A tryptophan, set among leucines and valines on a helical surface, marks this site on lipid-A-disaccharide synthase from Spartobacteria. The binder designed against it is a three-helix protein of 65 residues.

Target sequence: MTIYFVAGEVSADNHGAALMRSLRELDGELHFVGRGGPQMKEAAGEQFKNWISEAAVLGLWEVLRKYGYFREQFHEAVQEIRESKPDAVVLIDYPGFNLRLARALRTQARQQKVIYYISPQVWAWNRGRIKRMAHFIDLVLCIFPFEVDLYNQAGLRALFVGHSMIERLQGGKSIRSAIQI

Starting binder: NDDDEEARRRREAYLISLLLRSREGEPDVDDEEVVRVIRDFLRKDDDLSDAVRARLNRLIEFFEQ

All structures and effects described here are computed predictions, untested by experiment. Each design makes substitutions in the best binder so far, called the parent, and these carry forward only if the design improves on it.

## Design 1

Leu20→Phe changes a first-helix residue resting on target Val63, and Ala51→Glu a third-helix residue against target Trp61. Once both are made, the predicted interaction is undermined. Glu51 still meets Trp61, but Phe20 finds no lasting partner, and binder Ser22 loses its backbone hydrogen bond to target Arg100. The ring may fit poorly, although neither substitution is isolated.

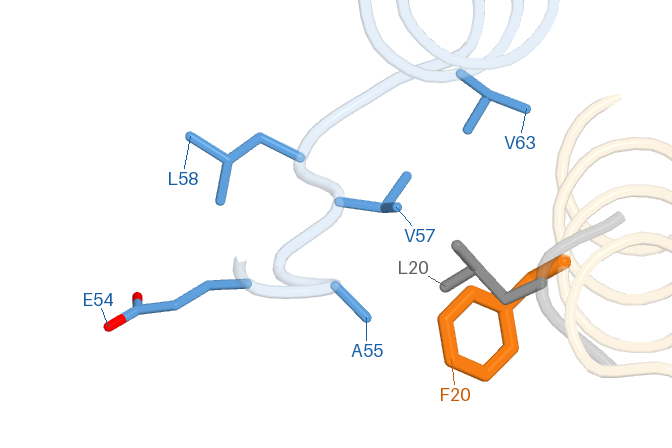
Leu20→Phe near target Val57, Leu58 and Val63, with the old side chain gray, the new one orange and target residues blue. Here and below, any dashes link polar atoms that lie close in one sampled model; the text goes by what most predictions agree on, which may be fewer bonds.

## Design 2

Glu12→His alters a first-helix contact with target Leu60, while Asp30→Glu lengthens a loop residue with no regular target partner. The variant shows a large loss of predicted affinity. It cannot be placed reliably on the target, so contacts do not reveal which substitution is responsible.

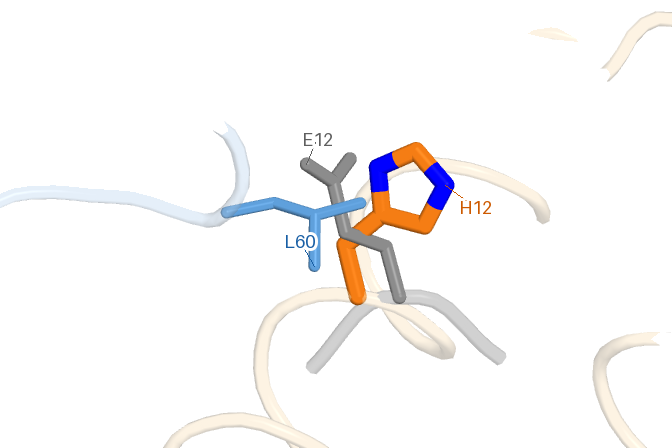
Glu12→His beside target Leu60.

## Design 3

Gly25→Pro replaces a loop residue that grazes target Pro95, Gly96 and Arg129. The binder is expected to grip far more loosely than the parent, and its position becomes uncertain. Glycine permits backbone angles that proline forbids, so the loop probably needs that freedom.

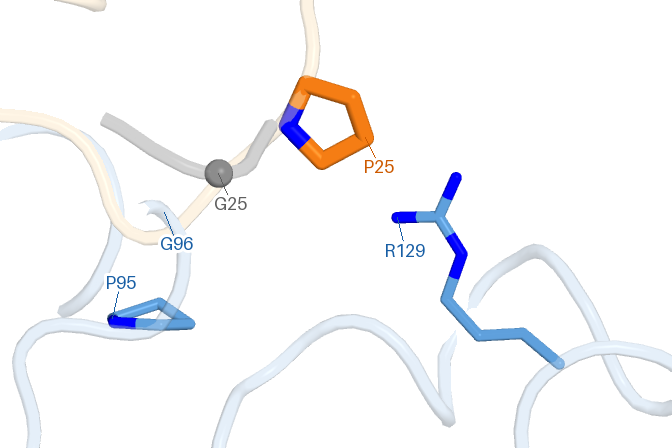
Gly25→Pro, overlaid on the parent's pose, near target Pro95, Gly96 and Arg129.

## Design 4

Glu12→Phe puts a ring at the position touching target Leu60, and Asp30→Tyr puts another in the loop, where aspartate has no steady contact. The modelled interface is much less stable, with no dependable binding geometry. As in design 2, both positions change together. Asp30 might support the loop's shape, but its role cannot be separated here.

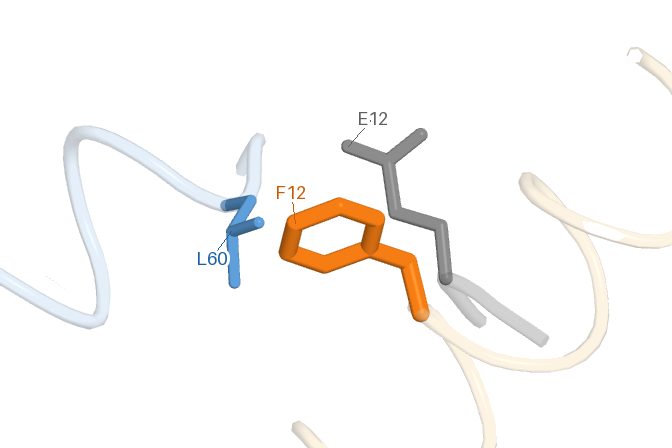
Glu12→Phe, overlaid on the parent's pose, beside target Leu60.

## Design 5

Asp31→Glu extends a second-helix side chain that forms salt bridges with target Arg100 and Arg103. The substitution appears to compromise predicted binding, and the complex is no longer well defined. Because the charge is unchanged, the likely issue is reach: an extra methylene may misplace the carboxylate.

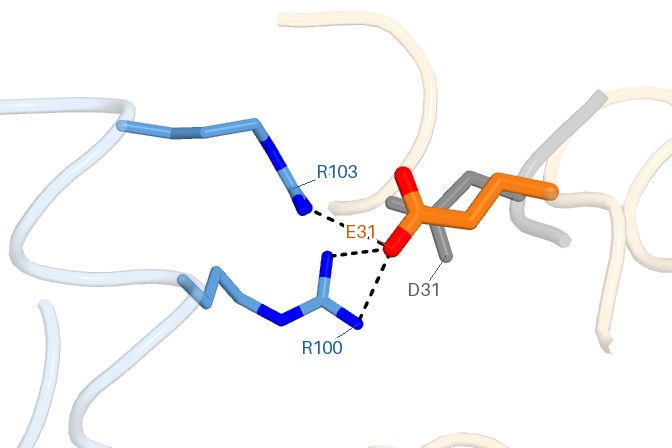
Asp31→Glu with target Arg100 and Arg103.

## Design 6

Pro27→Arg changes a loop residue that lies against target Val122 and Trp125 and makes a backbone hydrogen bond to Arg129. With it, predicted binding weakens. The arginine instead touches target Ala124 and bonds to its backbone, while binder Ser22 loses its backbone bond to target Arg100. Proline's compact ring probably supplies both packing and a fixed loop shape.

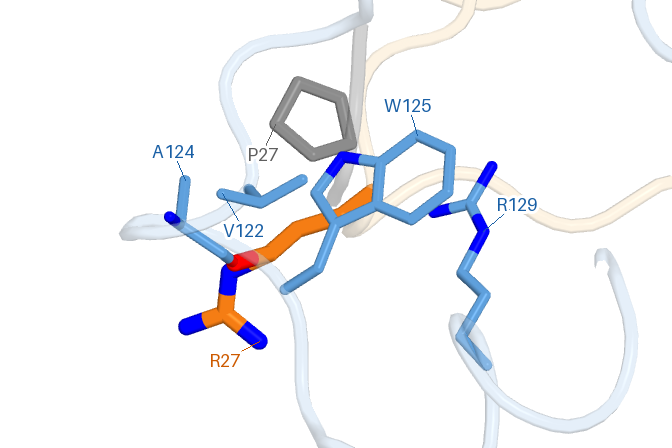
Pro27→Arg among target Val122, Ala124, Trp125 and Arg129.

## Design 7

Arg23→Met replaces a first-helix residue that rests on target Tyr67 and Phe70, with a backbone hydrogen bond to Tyr67. Once it is made, the predicted interaction is strengthened, and this design becomes the parent. Methionine keeps those contacts and adds packing against target Lys66. Its flexible, uncharged chain likely suits the aromatic rings without bringing positive charge near the lysine.

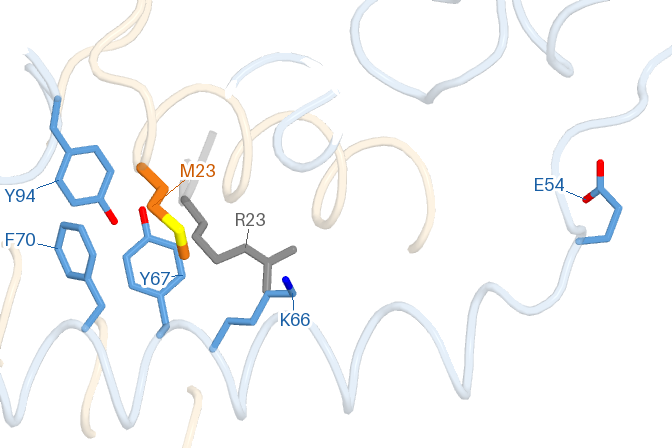
Arg23→Met near target Lys66, Tyr67 and Phe70.

## Design 8

Asp28→Tyr alters a loop residue brushing target Arg129, and Arg55→Phe a third-helix residue lying on target Trp61 and Leu64. The result is a large loss of predicted affinity. Phe55 retains both partners, and Tyr28 only skims target Ala124 and Arg129, so the contacts explain little. Losing an acid near Arg129 or flexibility at position 55 could each contribute.

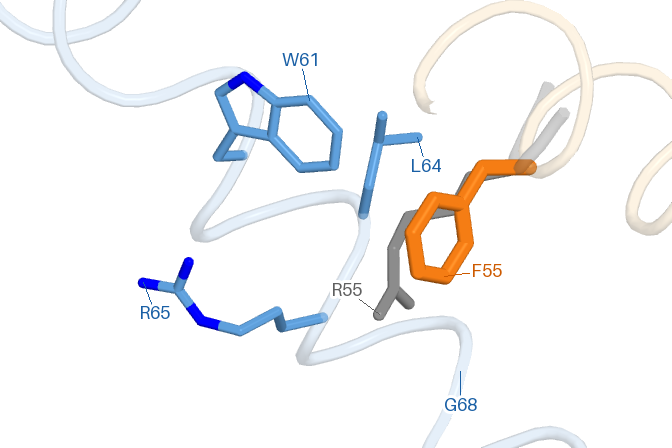
Arg55→Phe near target Trp61, Leu64 and Arg65.

## Design 9

Glu12→Phe is now paired with Ile16→Thr, one helical turn away. In the parent, both residues touch target Leu60, and Ile16 also meets Gly59. The binder is expected to grip more tightly than the parent, and both substitutions carry forward.

Phe12 covers target Ala56, Val57 and Leu60. Thr16 contacts Leu60 and Val63 and hydrogen-bonds to the Leu60 backbone. Elsewhere, binder Glu5 gains a hydrogen bond to target Asn50, binder Asp2 approaches the like-charged target Glu42, and binder Leu19 and Met23 lose backbone bonds to target Tyr67. Broader nonpolar coverage and a well-placed hydroxyl plausibly outweigh these costs, though neither substitution earns sole credit. The contrast with design 4 suggests that Phe12 must be judged with its accompanying changes.

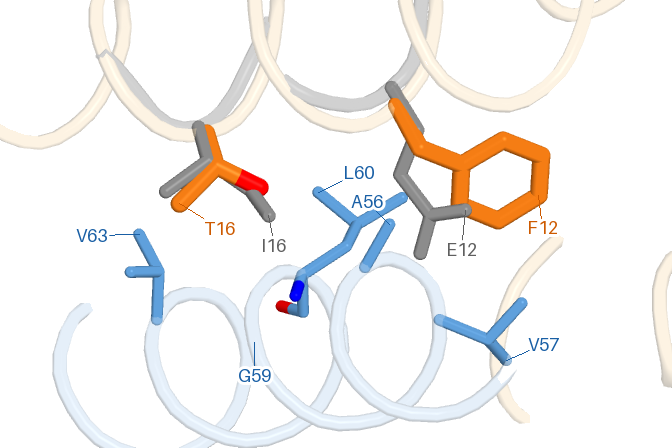
Ile16→Thr and Glu12→Phe near target Ala56, Val57, Leu60 and Val63, with the old binder overlaid on the new pose.

## Design 10

Glu6→Ala, Phe12→Met, Phe41→Leu and Arg55→Val span all three helices. Glu6 grazes target Val10, both phenylalanines contact target Leu60, and Arg55 lies along target Trp61, Leu64 and Arg65, bonding to the Leu64 backbone. The modelled interface is far less stable, and no clear arrangement emerges. Smaller side chains may leave the hydrophobic ridge poorly covered, but individual effects are unresolved.

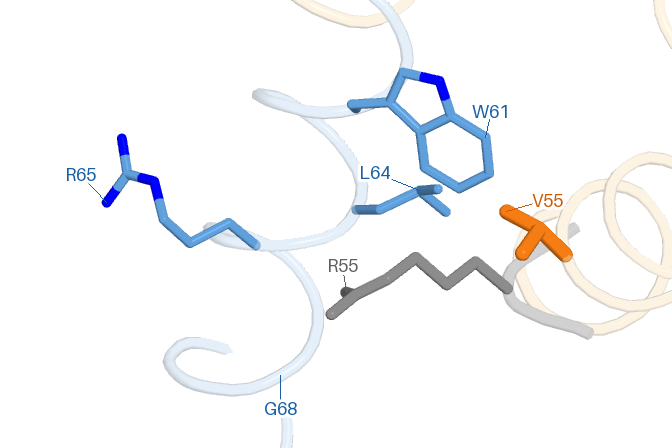
Arg55→Val near target Trp61, Leu64 and Arg65.

## Design 11

Leu19→Ile reshapes a first-helix residue nestled against target Val63 and Tyr67. In the prediction, it appears to compromise binding. Isoleucine keeps both partners, but binder Ser22 loses a hydrogen bond to Tyr67. Branching closer to the backbone may shift the local fit enough to disturb this neighbor.

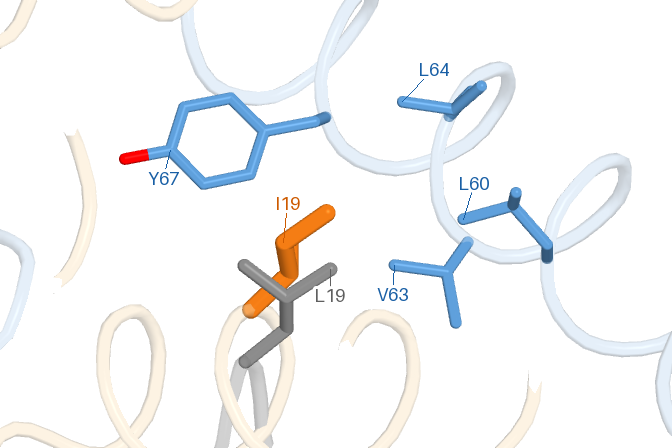
Leu19→Ile among target Leu60, Val63, Leu64 and Tyr67.

## Design 12

Ser49→Asp changes a loop residue without a persistent contact, and Val52→Ile enlarges a third-helix residue touching target Trp61. With these, predicted binding holds steady, and the parent is retained. Ile52 also reaches target Leu64 and Asp49 brushes Trp61, while binder Arg55 loses contact with target Arg65. The gains and the loss may cancel.

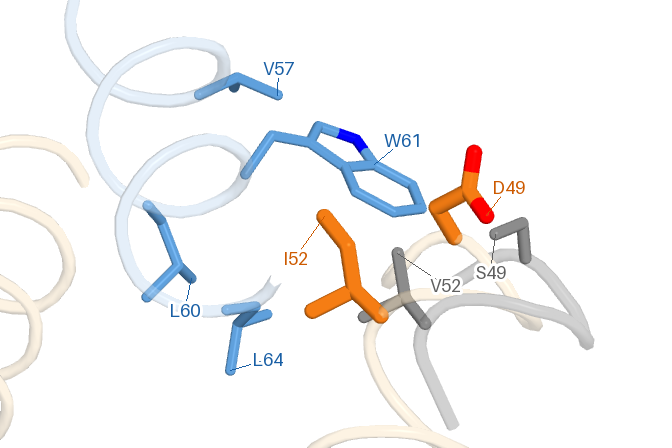
Val52→Ile and Ser49→Asp with target Leu60, Trp61 and Leu64.

## Design 13

Arg9→Asp reverses the charge of a first-helix residue leaning on target Val10. Once it is made, the predicted interaction is about as strong as in the parent, which stays. Asp9 touches and hydrogen-bonds to target Ser53. Nearby binder residues gain packing, but Glu5 loses its bond to target Asn50, suggesting that this end of the helix can trade contacts at little cost.

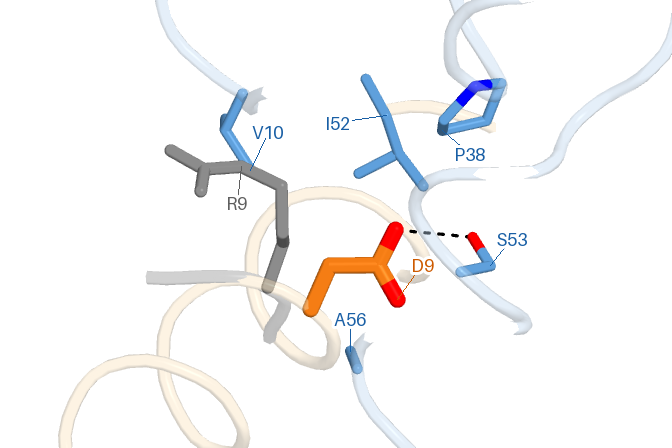
Arg9→Asp near target Val10, Pro38 and Ser53.

## Design 14

Glu24→Lys, Asp31→Met, Arg55→Lys and Leu56→Asp come together. Glu24 skims target Pro95 and Gly96, Asp31 pairs with target Arg100 and Arg103, Arg55 meets target Trp61, Leu64 and Arg65, and Leu56 rests on Leu64. Predicted affinity falls sharply, leaving no trustworthy placement. Removing the salt bridges and setting a charge against Leu64 are both plausible causes.

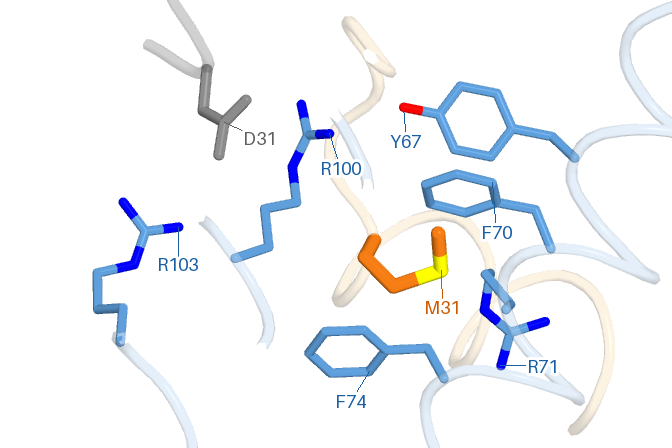
Asp31→Met, overlaid on the parent's pose, near target Arg100 and Arg103.

## Design 15

This design combines Leu20→Glu, Glu24→Lys, Glu26→Asp and Phe63→Leu. Binder Leu20 contacts target Val63, and binder Phe63 contacts target Tyr67 and Arg100. Glu24 lightly touches target Pro95 and Gly96, as Glu26 does Arg129. The binder is expected to grip more tightly than the parent, and all four substitutions are kept.

Glu20 still meets Val63, and Lys24 forms a backbone-to-backbone hydrogen bond with Gly96. Asp26 has no lasting contact, and Leu63 only grazes its former partners. Binder Asp28 gains a salt bridge to target Arg129, Pro27 exchanges target Trp125 for Val122, and Thr16 loses packing against target Leu60. A better-seated loop may explain the gain, which cannot be assigned to one substitution.

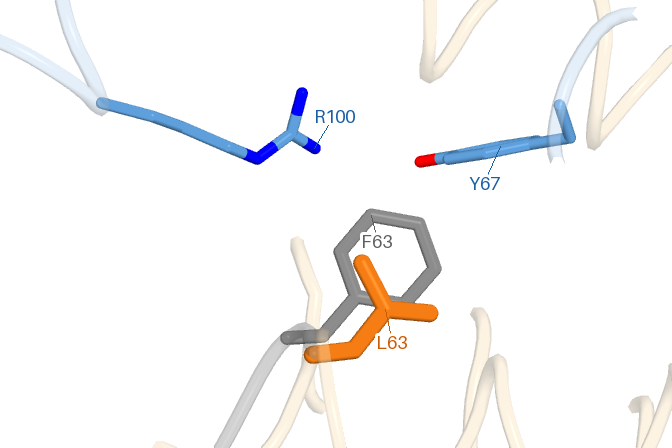
Phe63→Leu beside target Tyr67 and Arg100.

## Design 16

Thr16→His replaces the residue that bonds to the target Leu60 backbone and touches Val63. Met23→Arg restores arginine against target Lys66, Tyr67 and Phe70. The modelled interface is less stable. His16 contacts target Gly59 and Val63 without the hydrogen bond, while Arg23 keeps its packing but brings positive charge close to Lys66. Repulsion would agree with design 7, although the lost bond may also matter.

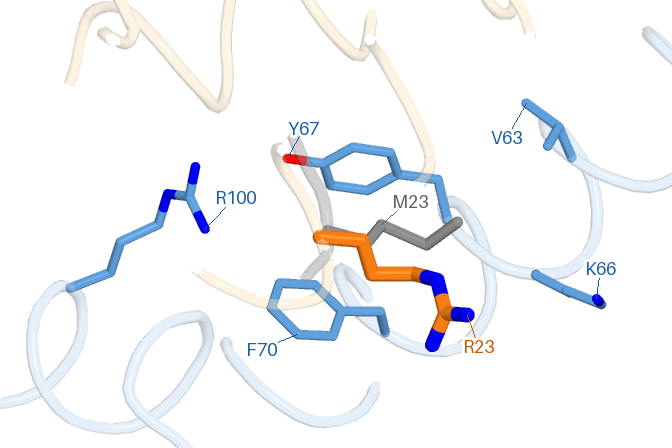
Met23→Arg near target Lys66, Tyr67 and Phe70.

## Design 17

The substitutions are Arg9→Ile, Glu20→Asp, Lys24→Pro and Leu56→Ile. Arg9 touches target Val10 and Ser53, Glu20 meets target Val63, Lys24 bonds to target Gly96, and Leu56 rests on target Leu64. Together they appear to compromise predicted binding severely.

Ile9 adds target Pro38 and Ile52, Asp20 forms a salt bridge with target Lys66, Pro24 meets target Tyr94, and Ile56 retains Leu64. However, the Gly96 bond disappears, and binder Ser22 loses its packing against target Tyr67 and its hydrogen bonds to Arg100. Proline, which lacks a backbone amide hydrogen, may distort the end of the helix, though its effect is not isolated.

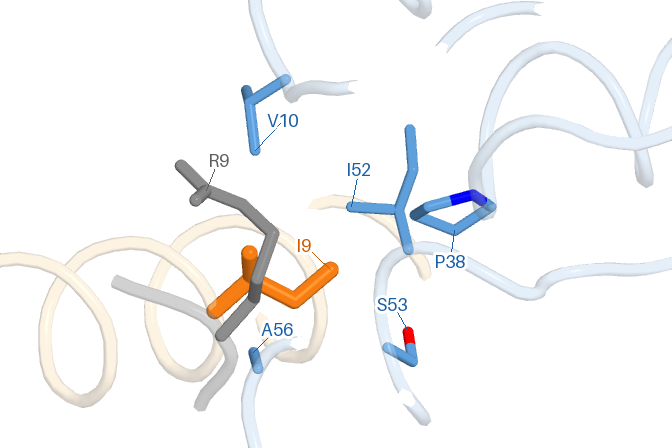
Arg9→Ile among target Val10, Pro38, Ile52 and Ser53.

## What the target favors

Design 15 is the best overall, with predicted binding far better than at the start. It carries Glu12→Phe, Ile16→Thr, Leu20→Glu, Arg23→Met, Glu24→Lys, Glu26→Asp and Phe63→Leu.

Final binder: NDDDEEARRRRFAYLTSLLERSMKGDPDVDDEEVVRVIRDFLRKDDDLSDAVRARLNRLIEFLEQ

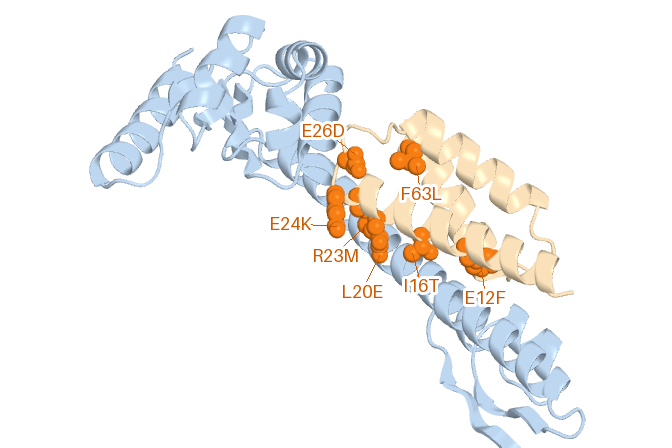
The final complex, with the target pale blue, the binder pale orange and side chains that differ from the start as orange spheres.

The predictions favor nonpolar cover along the target's helical ridge. Binder Phe12, Leu15 and Phe41 surround target Leu60, while Thr16 offers its backbone a small polar partner. Binder Ala51, Val52, Arg55 and Leu56 cover target Trp61 and Leu64. Around target Tyr67 and Phe70, the favored binder presents leucine at 19, uncharged methionine at 23, Leu59 and aromatic Phe62.

The target's arginines are met by polar groups: binder Ser22 and the short acid Asp31 at Arg100, and Asp28 at Arg129. The intervening loop fares best with glycine at 25 and proline at 27, whereas binder positions 9, 49 and 52 tolerate the alternatives tried.

The predictions disfavor positive charge at binder position 23, proline at 25 and arginine at 27, and they suggest caution with changes to Asp30 or any that disturb Ser22. Even conservative substitutions, isoleucine at 19 or glutamate at 31, lower predicted affinity, so side-chain shape and length need as much attention as chemical class.